# Tracing Mutations at a Nanobody Interface

The target is a DUF4926 domain-containing protein from an unclassified Bartonella.

Target sequence: MKYKLFDIVVVLEDLETENLQKGERGTIIEIFSNPCIAYEVEFIDDRGVTFKQIPLLPTQISPWSSD

Starting nanobody, numbered sequentially rather than by an antibody scheme: QVQLVESGGGLVQAGGSLRLSCAASGRTSSIKRIGWFRQAPGKEREFVAAIHMPLGFTYYADSVKGRFTISRDNAKNTVYLQMNSLKPEDTAVYYCAADVNGRRRYAEEGYDYWGQGTQVTVSS

The predicted pose of the binder on its target:
Amino acid sequence: MKYKLFDIVVVLEDLETENLQKGERGTIIEIFSNPCIAYEVEFIDDRGVTFKQIPLLPTQISPWSSD
Amino acid sequence: QVQLVESGGGLVQAGGSLRLSCAASGRTSSIKRIGWFRQAPGKEREFVAAIHMPLGFTYYADSVKGRFTISRDNAKNTVYLQMNSLKPEDTAVYYCAADVNGRRRYAEEGYDYWGQGTQVTVSS
């Protein structure tokens, strides 16, 4: 398992069908293993309002880091 | 746009099983999730289960985990809710709903299109 619950991740490329842009930051709120490994990611706007909760594949996200 | 038709409701004894069907038509390629909600008399409509249509991931309310199974037939744009070990507290009108935006997985306000509902009655 590459990520765990409540990890902060970043969308790697624009996801046009989801209206999400590369660089959007979200939080993992659920982990799926069937039919394959995926992560439910929550995206919140500037006002703290959830605007998307969707499953994303490991290849669609990367770790968010403030290194 | 999207039309949803439920079927399979009825009367069943406690401990029994029932399978609900939800047939989707119209712009079905836009559907992100199909879910089931239920409303008992005098209560608010509550989330039961949902399935992510493109990827097949499933969501369940705690009260039905282990007893209900949601599944899909991709070729027919149909979603099934298999309800086992039914209890009198499962008595409600069950609604099929479609989420085309992906905003909220559990909240009814995240679902844009609704069926007419089908009655499920579980006798003790």
């Amino acid at each position: 398992m590459k990520y765990k619950l409540f990890d902060i991740v970043v969308v790697l490329e624009d996801l046009e069908t989801e209206n999400l842009q590369k660089g959007e930051r979200g939080t993992i709120i659920e982990i799926f293993s069937n039919p394959c490994i995926a992560y439910e990611v929550e995206f919140i706007d500037d006002r703290g309002v959830t605007f998307k909760q969707i499953p994303l594949l490991p290849t669609q996200i990367s770790p968010w880091s403030s290194d | 746009q999207v039309q949803l038709v439920e079927s399979g409701g009825g009367l069943v004894q406690a401990g029994g099983s029932l399978r609900l069907s939800c047939a989707a038509s119209g712009r079905t390629s836009s559907i992100k999730r199909i879910g089931w909600f239920r409303q008992a008399p005098g209560k608010e409509r509550e989330f039961v289960a949902a399935i992510h249509m493109p990827l097949g991931f499933t969501y369940y309310a705690d009260s039905v985990k282990g007893r209900f199974t949601i599944s899909r037939d991709n070729a027919k744009n149909t979603v099934y809710l298999q309800m086992n070990s039914l209890k009198p507290e499962d008595t409600a009108v069950y609604y099929c709903a479609a989420d085309v935006n992906g905003r909220r997985r559990y909240a009814e306000e995240g679902y844009d299109y609704w069926g007419q509902g089908t009655q499920v009655t579980v006798s003790s």

All structures and changes in binding described here are computational predictions, not measurements.

## 1. T58L/Y59L

In the binder's CDR2 loop, Thr58 grazes target Phe32, while Tyr59 rests against target Phe32 and Glu40 and hydrogen-bonds to the latter. Replacing both with leucine is computed to be highly unfavorable, and no reliable complex emerges. Losing tyrosine's ring and hydroxyl is a plausible cause, though either mutation could contribute.

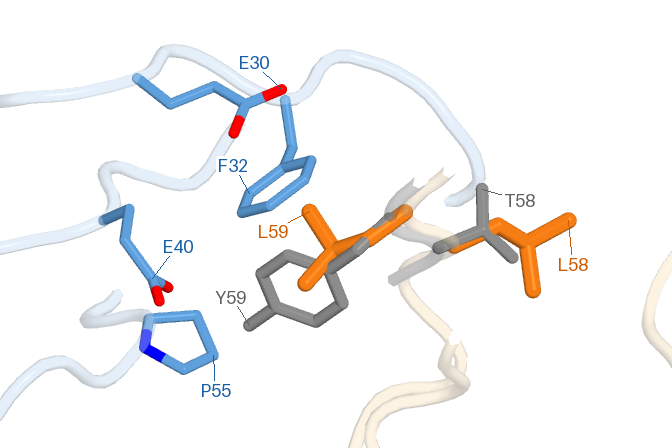
T58L/Y59L near target Phe32 and Glu40, with old side chains gray, new ones orange and target residues blue. Dashes in these pictures mark polar contacts in a single prediction; the discussion ignores those that don't recur across predictions.

## 2. L55M

Binder Leu55, in CDR2, only brushes target Pro35 and Pro55. The methionine mutant is expected to be a stronger binder and becomes the template, the design on which further mutations are made. Met55 lies against target Leu57, suggesting that its longer, flexible side chain reaches hydrophobic surface that leucine misses.

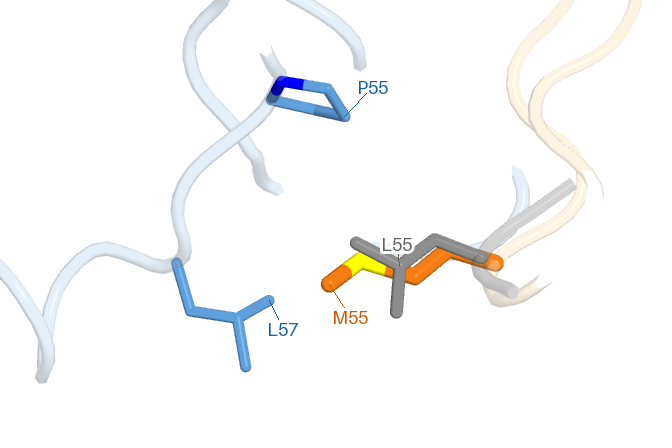
L55M beside target Pro55 and Leu57.

## 3. G102S/R103W

In CDR3, Gly102 and Arg103 both form backbone-to-backbone hydrogen bonds with target Gln53, and Arg103 also leans on target Phe51. The double mutation is computed to be favorable and joins L55M in the template.

Both backbone bonds persist. Ser102 adds a hydrogen bond to target Glu18, while Trp103 contacts target Thr50 and Phe51 and hydrogen-bonds to the Thr50 backbone. Binder Arg105 also gains a hydrogen bond to Gln53. Either mutation could account for the improvement.

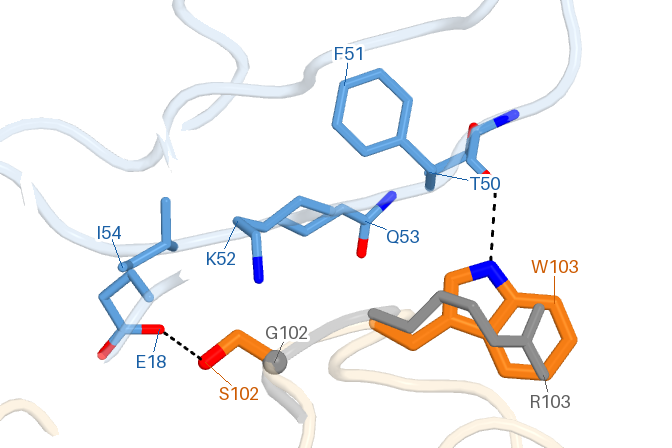
G102S/R103W with target Glu18, Thr50, Phe51 and Gln53.

## 4. Y59S/W103D

Binder Tyr59 covers target Phe32 and Glu40, and Trp103 engages target Thr50, Phe51 and Gln53. With serine and aspartate in their places, a much weaker binder is expected. Its placement is uncertain, perhaps because small polar residues cannot replace the broad surfaces of two aromatics.

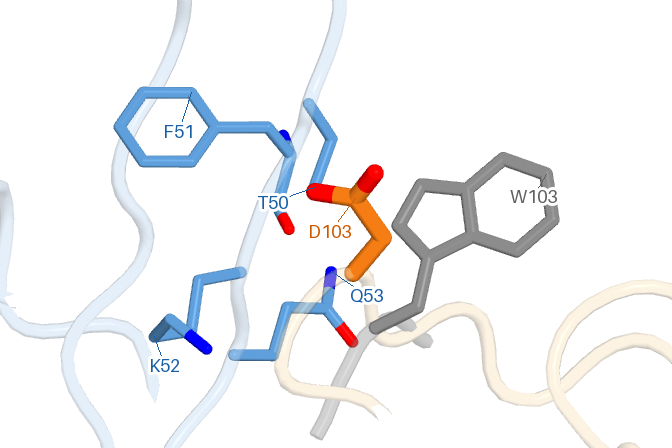
W103D, overlaid on the template's pose, near target Thr50, Phe51 and Gln53.

## 5. H52V/F57L

In CDR2, His52 touches target Pro55, while Phe57 nestles among target Phe32, Asn34, Pro35, Cys36, Ala38 and Pro55. Exchanging both rings for branched aliphatic chains is computed to be very unfavorable. No dependable binding mode is found, so hydrophobicity alone seems insufficient at one or both positions.

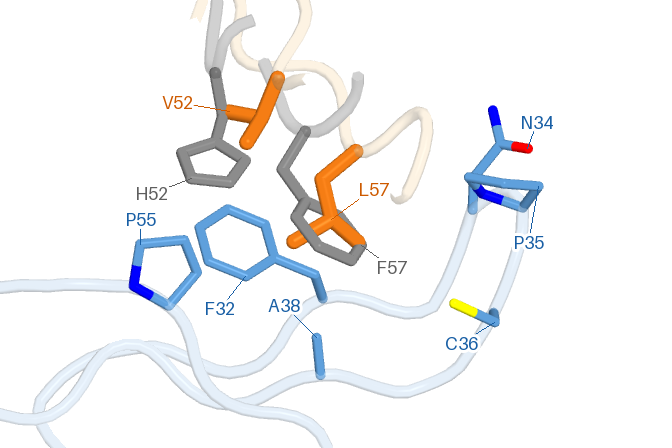
H52V/F57L among target Phe32, Pro35, Ala38 and Pro55.

## 6. Y106K

Tyr106, in CDR3, hydrogen-bonds to target Glu30. Lysine here is expected to give a far weaker binder, and the mutant cannot be placed with confidence. Although lysine could in principle pair with glutamate, tyrosine's rigid ring may be needed to position the bond or support the loop.

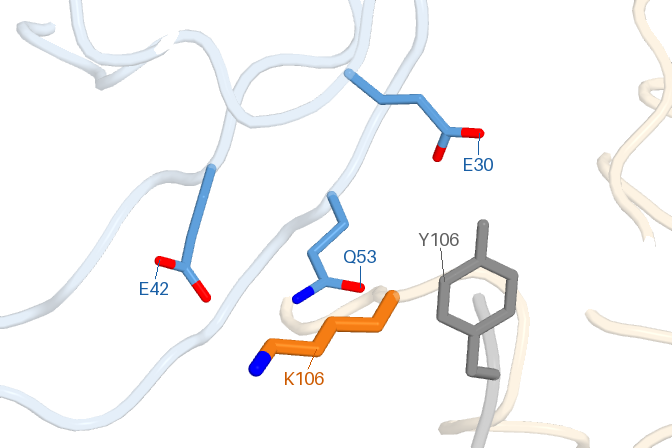
Y106K, overlaid on the template's pose, near target Glu30, Glu42 and Gln53.

## 7. R105G

Arg105, in CDR3, lies along target Ile29 and Glu40, forms a salt bridge with Glu30, and hydrogen-bonds to Gln53 through both backbone and side chain. Cutting it back to glycine is computed to be strongly unfavorable.

Gly105 keeps only the backbone bond. Binder Tyr106 now touches Gln53, but binder Lys32 loses its bond to the target's Thr17 backbone, and Met55 leaves target Leu57. Arginine probably anchors the loop through both its charge and its length.

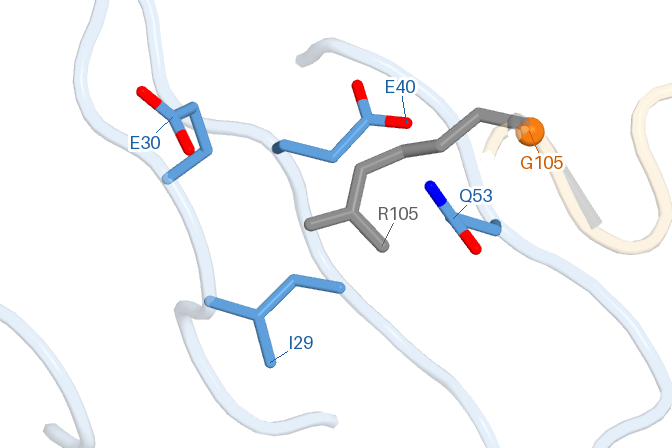
R105G facing target Ile29, Glu30, Glu40 and Gln53.

## 8. F57I/S102I

Binder Phe57 occupies the patch around target Phe32 and Pro35, and Ser102 bonds to target Glu18 and Gln53. The double isoleucine mutant is expected to bind much more weakly and yields no trustworthy complex. A branched side chain may fit poorly at either site, but the two effects cannot be separated.

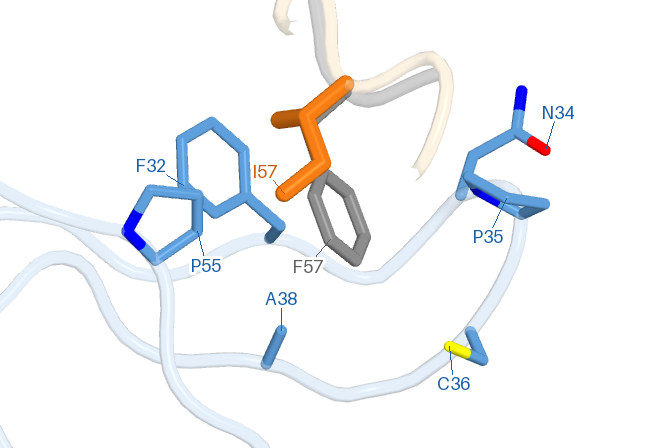
F57I, overlaid on the template's pose, among target Phe32, Pro35, Ala38 and Pro55.

## 9. Y59V/W103G

Binder Tyr59 meets target Phe32 and Glu40, while Trp103 meets target Thr50, Phe51 and Gln53. Shrinking both is computed to be highly unfavorable.

Val59 retains only Phe32, and Gly103 scarcely reaches Gln53. Binder Arg105 gains contact with target Glu30 and a salt bridge to Glu40, but gives up target Ile29 and its side-chain bond to Gln53. Binder Tyr106 loses its Glu30 bond. Removing the two rings appears to disturb their neighbors as well.

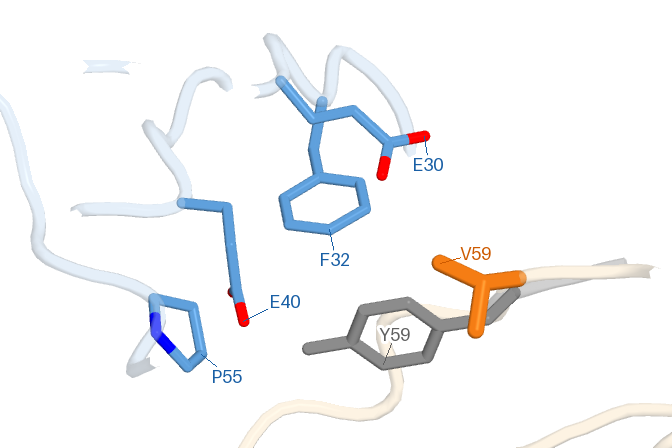
Y59V near target Glu30, Phe32 and Glu40.

## 10. Y106R

Arginine replaces binder Tyr106, the hydrogen-bond partner of target Glu30. The expected result is a much weaker binder, with no well-defined position on the target. As with lysine, positive charge seems unable to substitute for the tyrosine.

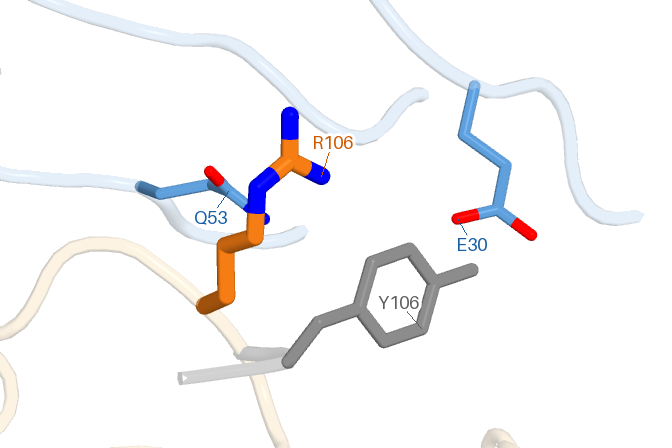
Y106R beside target Glu30 and Gln53.

## 11. R33Q/F57N

Arg33, in CDR1, forms a salt bridge with target Glu40 and bonds to the Gln53 backbone, while binder Phe57 sits against the patch around target Phe32. Together, the mutations are computed to be very unfavorable, leaving the complex unresolved. The lost charge, the lost aromatic surface or both may be responsible.

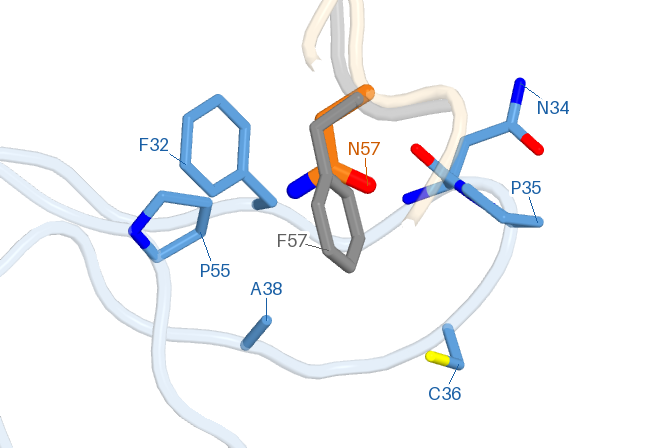
F57N, overlaid on the template's pose, near target Phe32, Asn34, Pro35 and Cys36.

## 12. R105Y

Binder Arg105 spans target Ile29, Glu30, Glu40 and Gln53. Tyrosine in its place is expected to make a far weaker binder.

Tyr105 touches both glutamates, hydrogen-bonds to Glu30 and keeps the backbone bond to Gln53, but the salt bridge and Ile29 contact disappear. Binder Tyr106 switches its bond from Glu30 to Gln53, and Trp103 loses its backbone pairing. Taken with R105G, this suggests that bulk cannot replace a flexible cation at this acidic site.

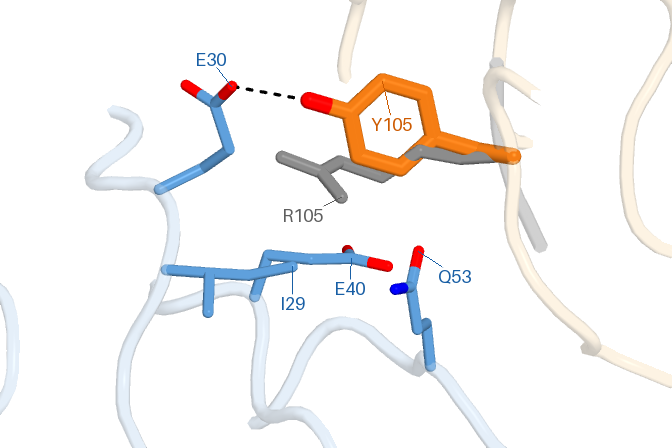
R105Y facing target Ile29, Glu30, Glu40 and Gln53.

## 13. S102G

Binder Ser102, which bonds to target Glu18 and the Gln53 backbone, reverts to glycine. The mutation is computed to be roughly neutral, and the template keeps serine. Gly102 holds the backbone bond but loses Glu18, implying that serine's hydroxyl adds little and that R103W supplies most of the gain in mutant 3.

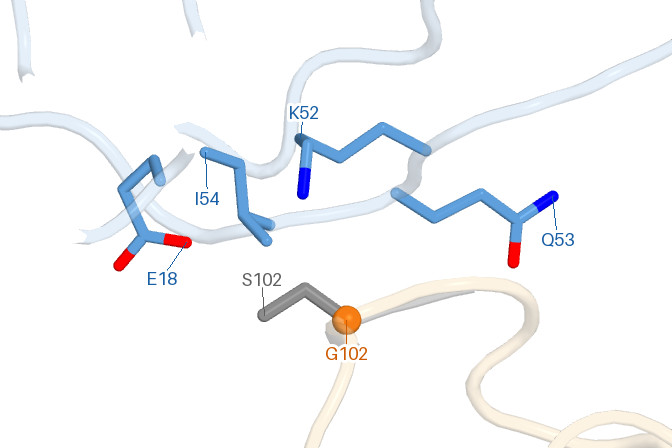
S102G near target Glu18, Gln53 and Ile54.

## 14. Y59R

Binder Tyr59, which contacts target Phe32 and bonds to Glu40, now changes alone. Arginine is computed to be strongly unfavorable, and no convincing complex forms. The site probably needs a ring against Phe32 together with a hydroxyl for Glu40, and a complementary charge does not compensate.

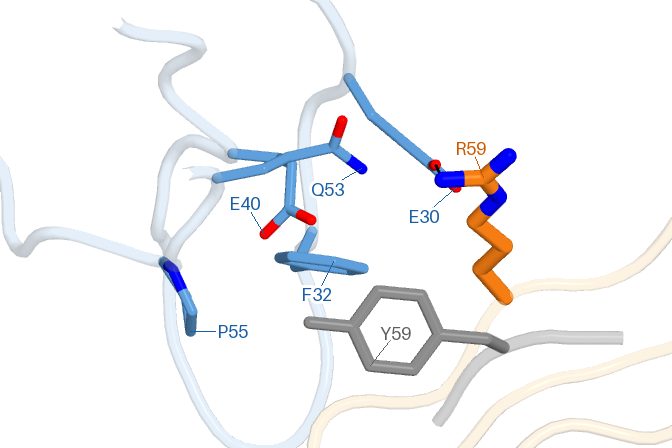
Y59R near target Glu30, Phe32 and Glu40.

## 15. S102H

Binder Ser102 reaches target Glu18 with its side chain and Gln53 with its backbone. Histidine is expected to give a stronger binder, and this mutant becomes the template.

His102 preserves both bonds and also settles against target Ile54. That added contact, which neither serine nor glycine makes, likely explains the gain, even though binder Lys32 loses its bond to the target's Thr17 backbone and its packing against Glu18.

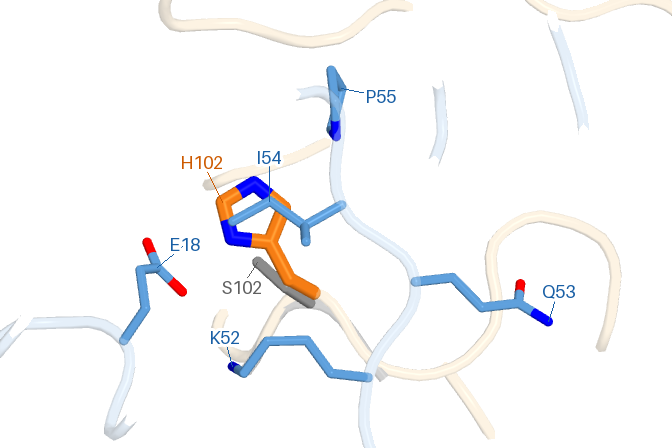
S102H with target Glu18, Gln53 and Ile54.

## 16. W103F

In the current template, Trp103 touches target Phe51 and bonds to the backbones of target Thr50 and Gln53. Phenylalanine is expected to bind about equally well, so tryptophan stays. Phe103 loses only the Thr50 bond, suggesting that aromatic contact and backbone pairing matter more.

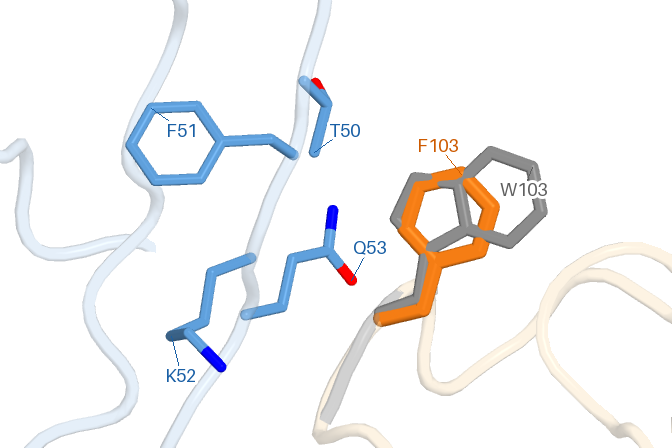
W103F beside target Thr50, Phe51 and Gln53.

## 17. W103F/Y106R

Binder Trp103 engages target Thr50, Phe51 and Gln53, and Tyr106 bonds to target Glu30. This combination is computed to be highly unfavorable, with no reliable placement. Y106R is the likely cause, since it is damaging alone on the earlier template, whereas W103F alone is tolerated.

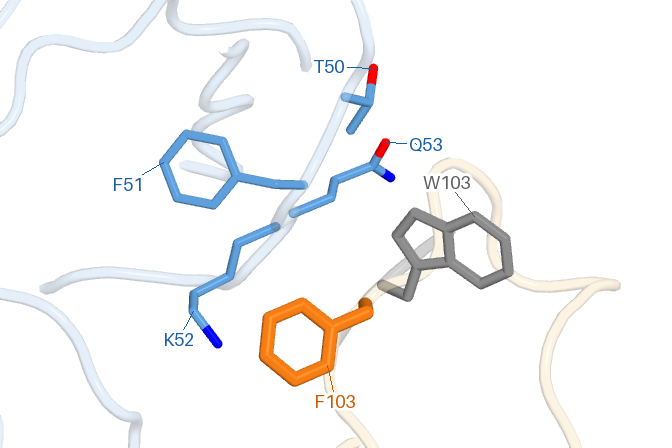
W103F in the double mutant, near target Thr50, Phe51 and Gln53.

## What the target wants from a binder

The best design is mutant 15, which carries L55M/G102H/R103W relative to the start. It is expected to be a much stronger binder than the starting nanobody, and its interface is predicted with confidence.

Final sequence: QVQLVESGGGLVQAGGSLRLSCAASGRTSSIKRIGWFRQAPGKEREFVAAIHMPMGFTYYADSVKGRFTISRDNAKNTVYLQMNSLKPEDTAVYYCAADVNHWRRYAEEGYDYWGQGTQVTVSS

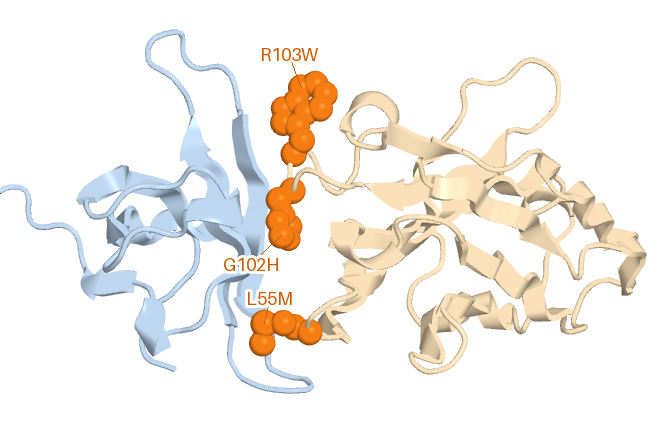
The final complex, with the target pale blue, the binder pale orange and the L55M/G102H/R103W side chains as orange spheres.

The predictions favor a CDR3 whose backbone pairs with target Gln53 while its side chains cover nearby hydrophobic surface: histidine at 102 against target Ile54, and tryptophan or phenylalanine at 103 against target Phe51. In CDR2, they favor methionine at 55 to reach target Leu57 and tyrosine at 59 for target Phe32 and Glu40. Around target Glu30, they prefer binder Arg105 and Tyr106. Binder Arg33, His52 and Phe57 also look worth keeping, although they are changed only in double mutants.

The predictions argue against trading interface aromatics for small or aliphatic residues, removing the charge at binder position 105, or replacing Tyr59 or Tyr106 with a cation merely because a glutamate is near.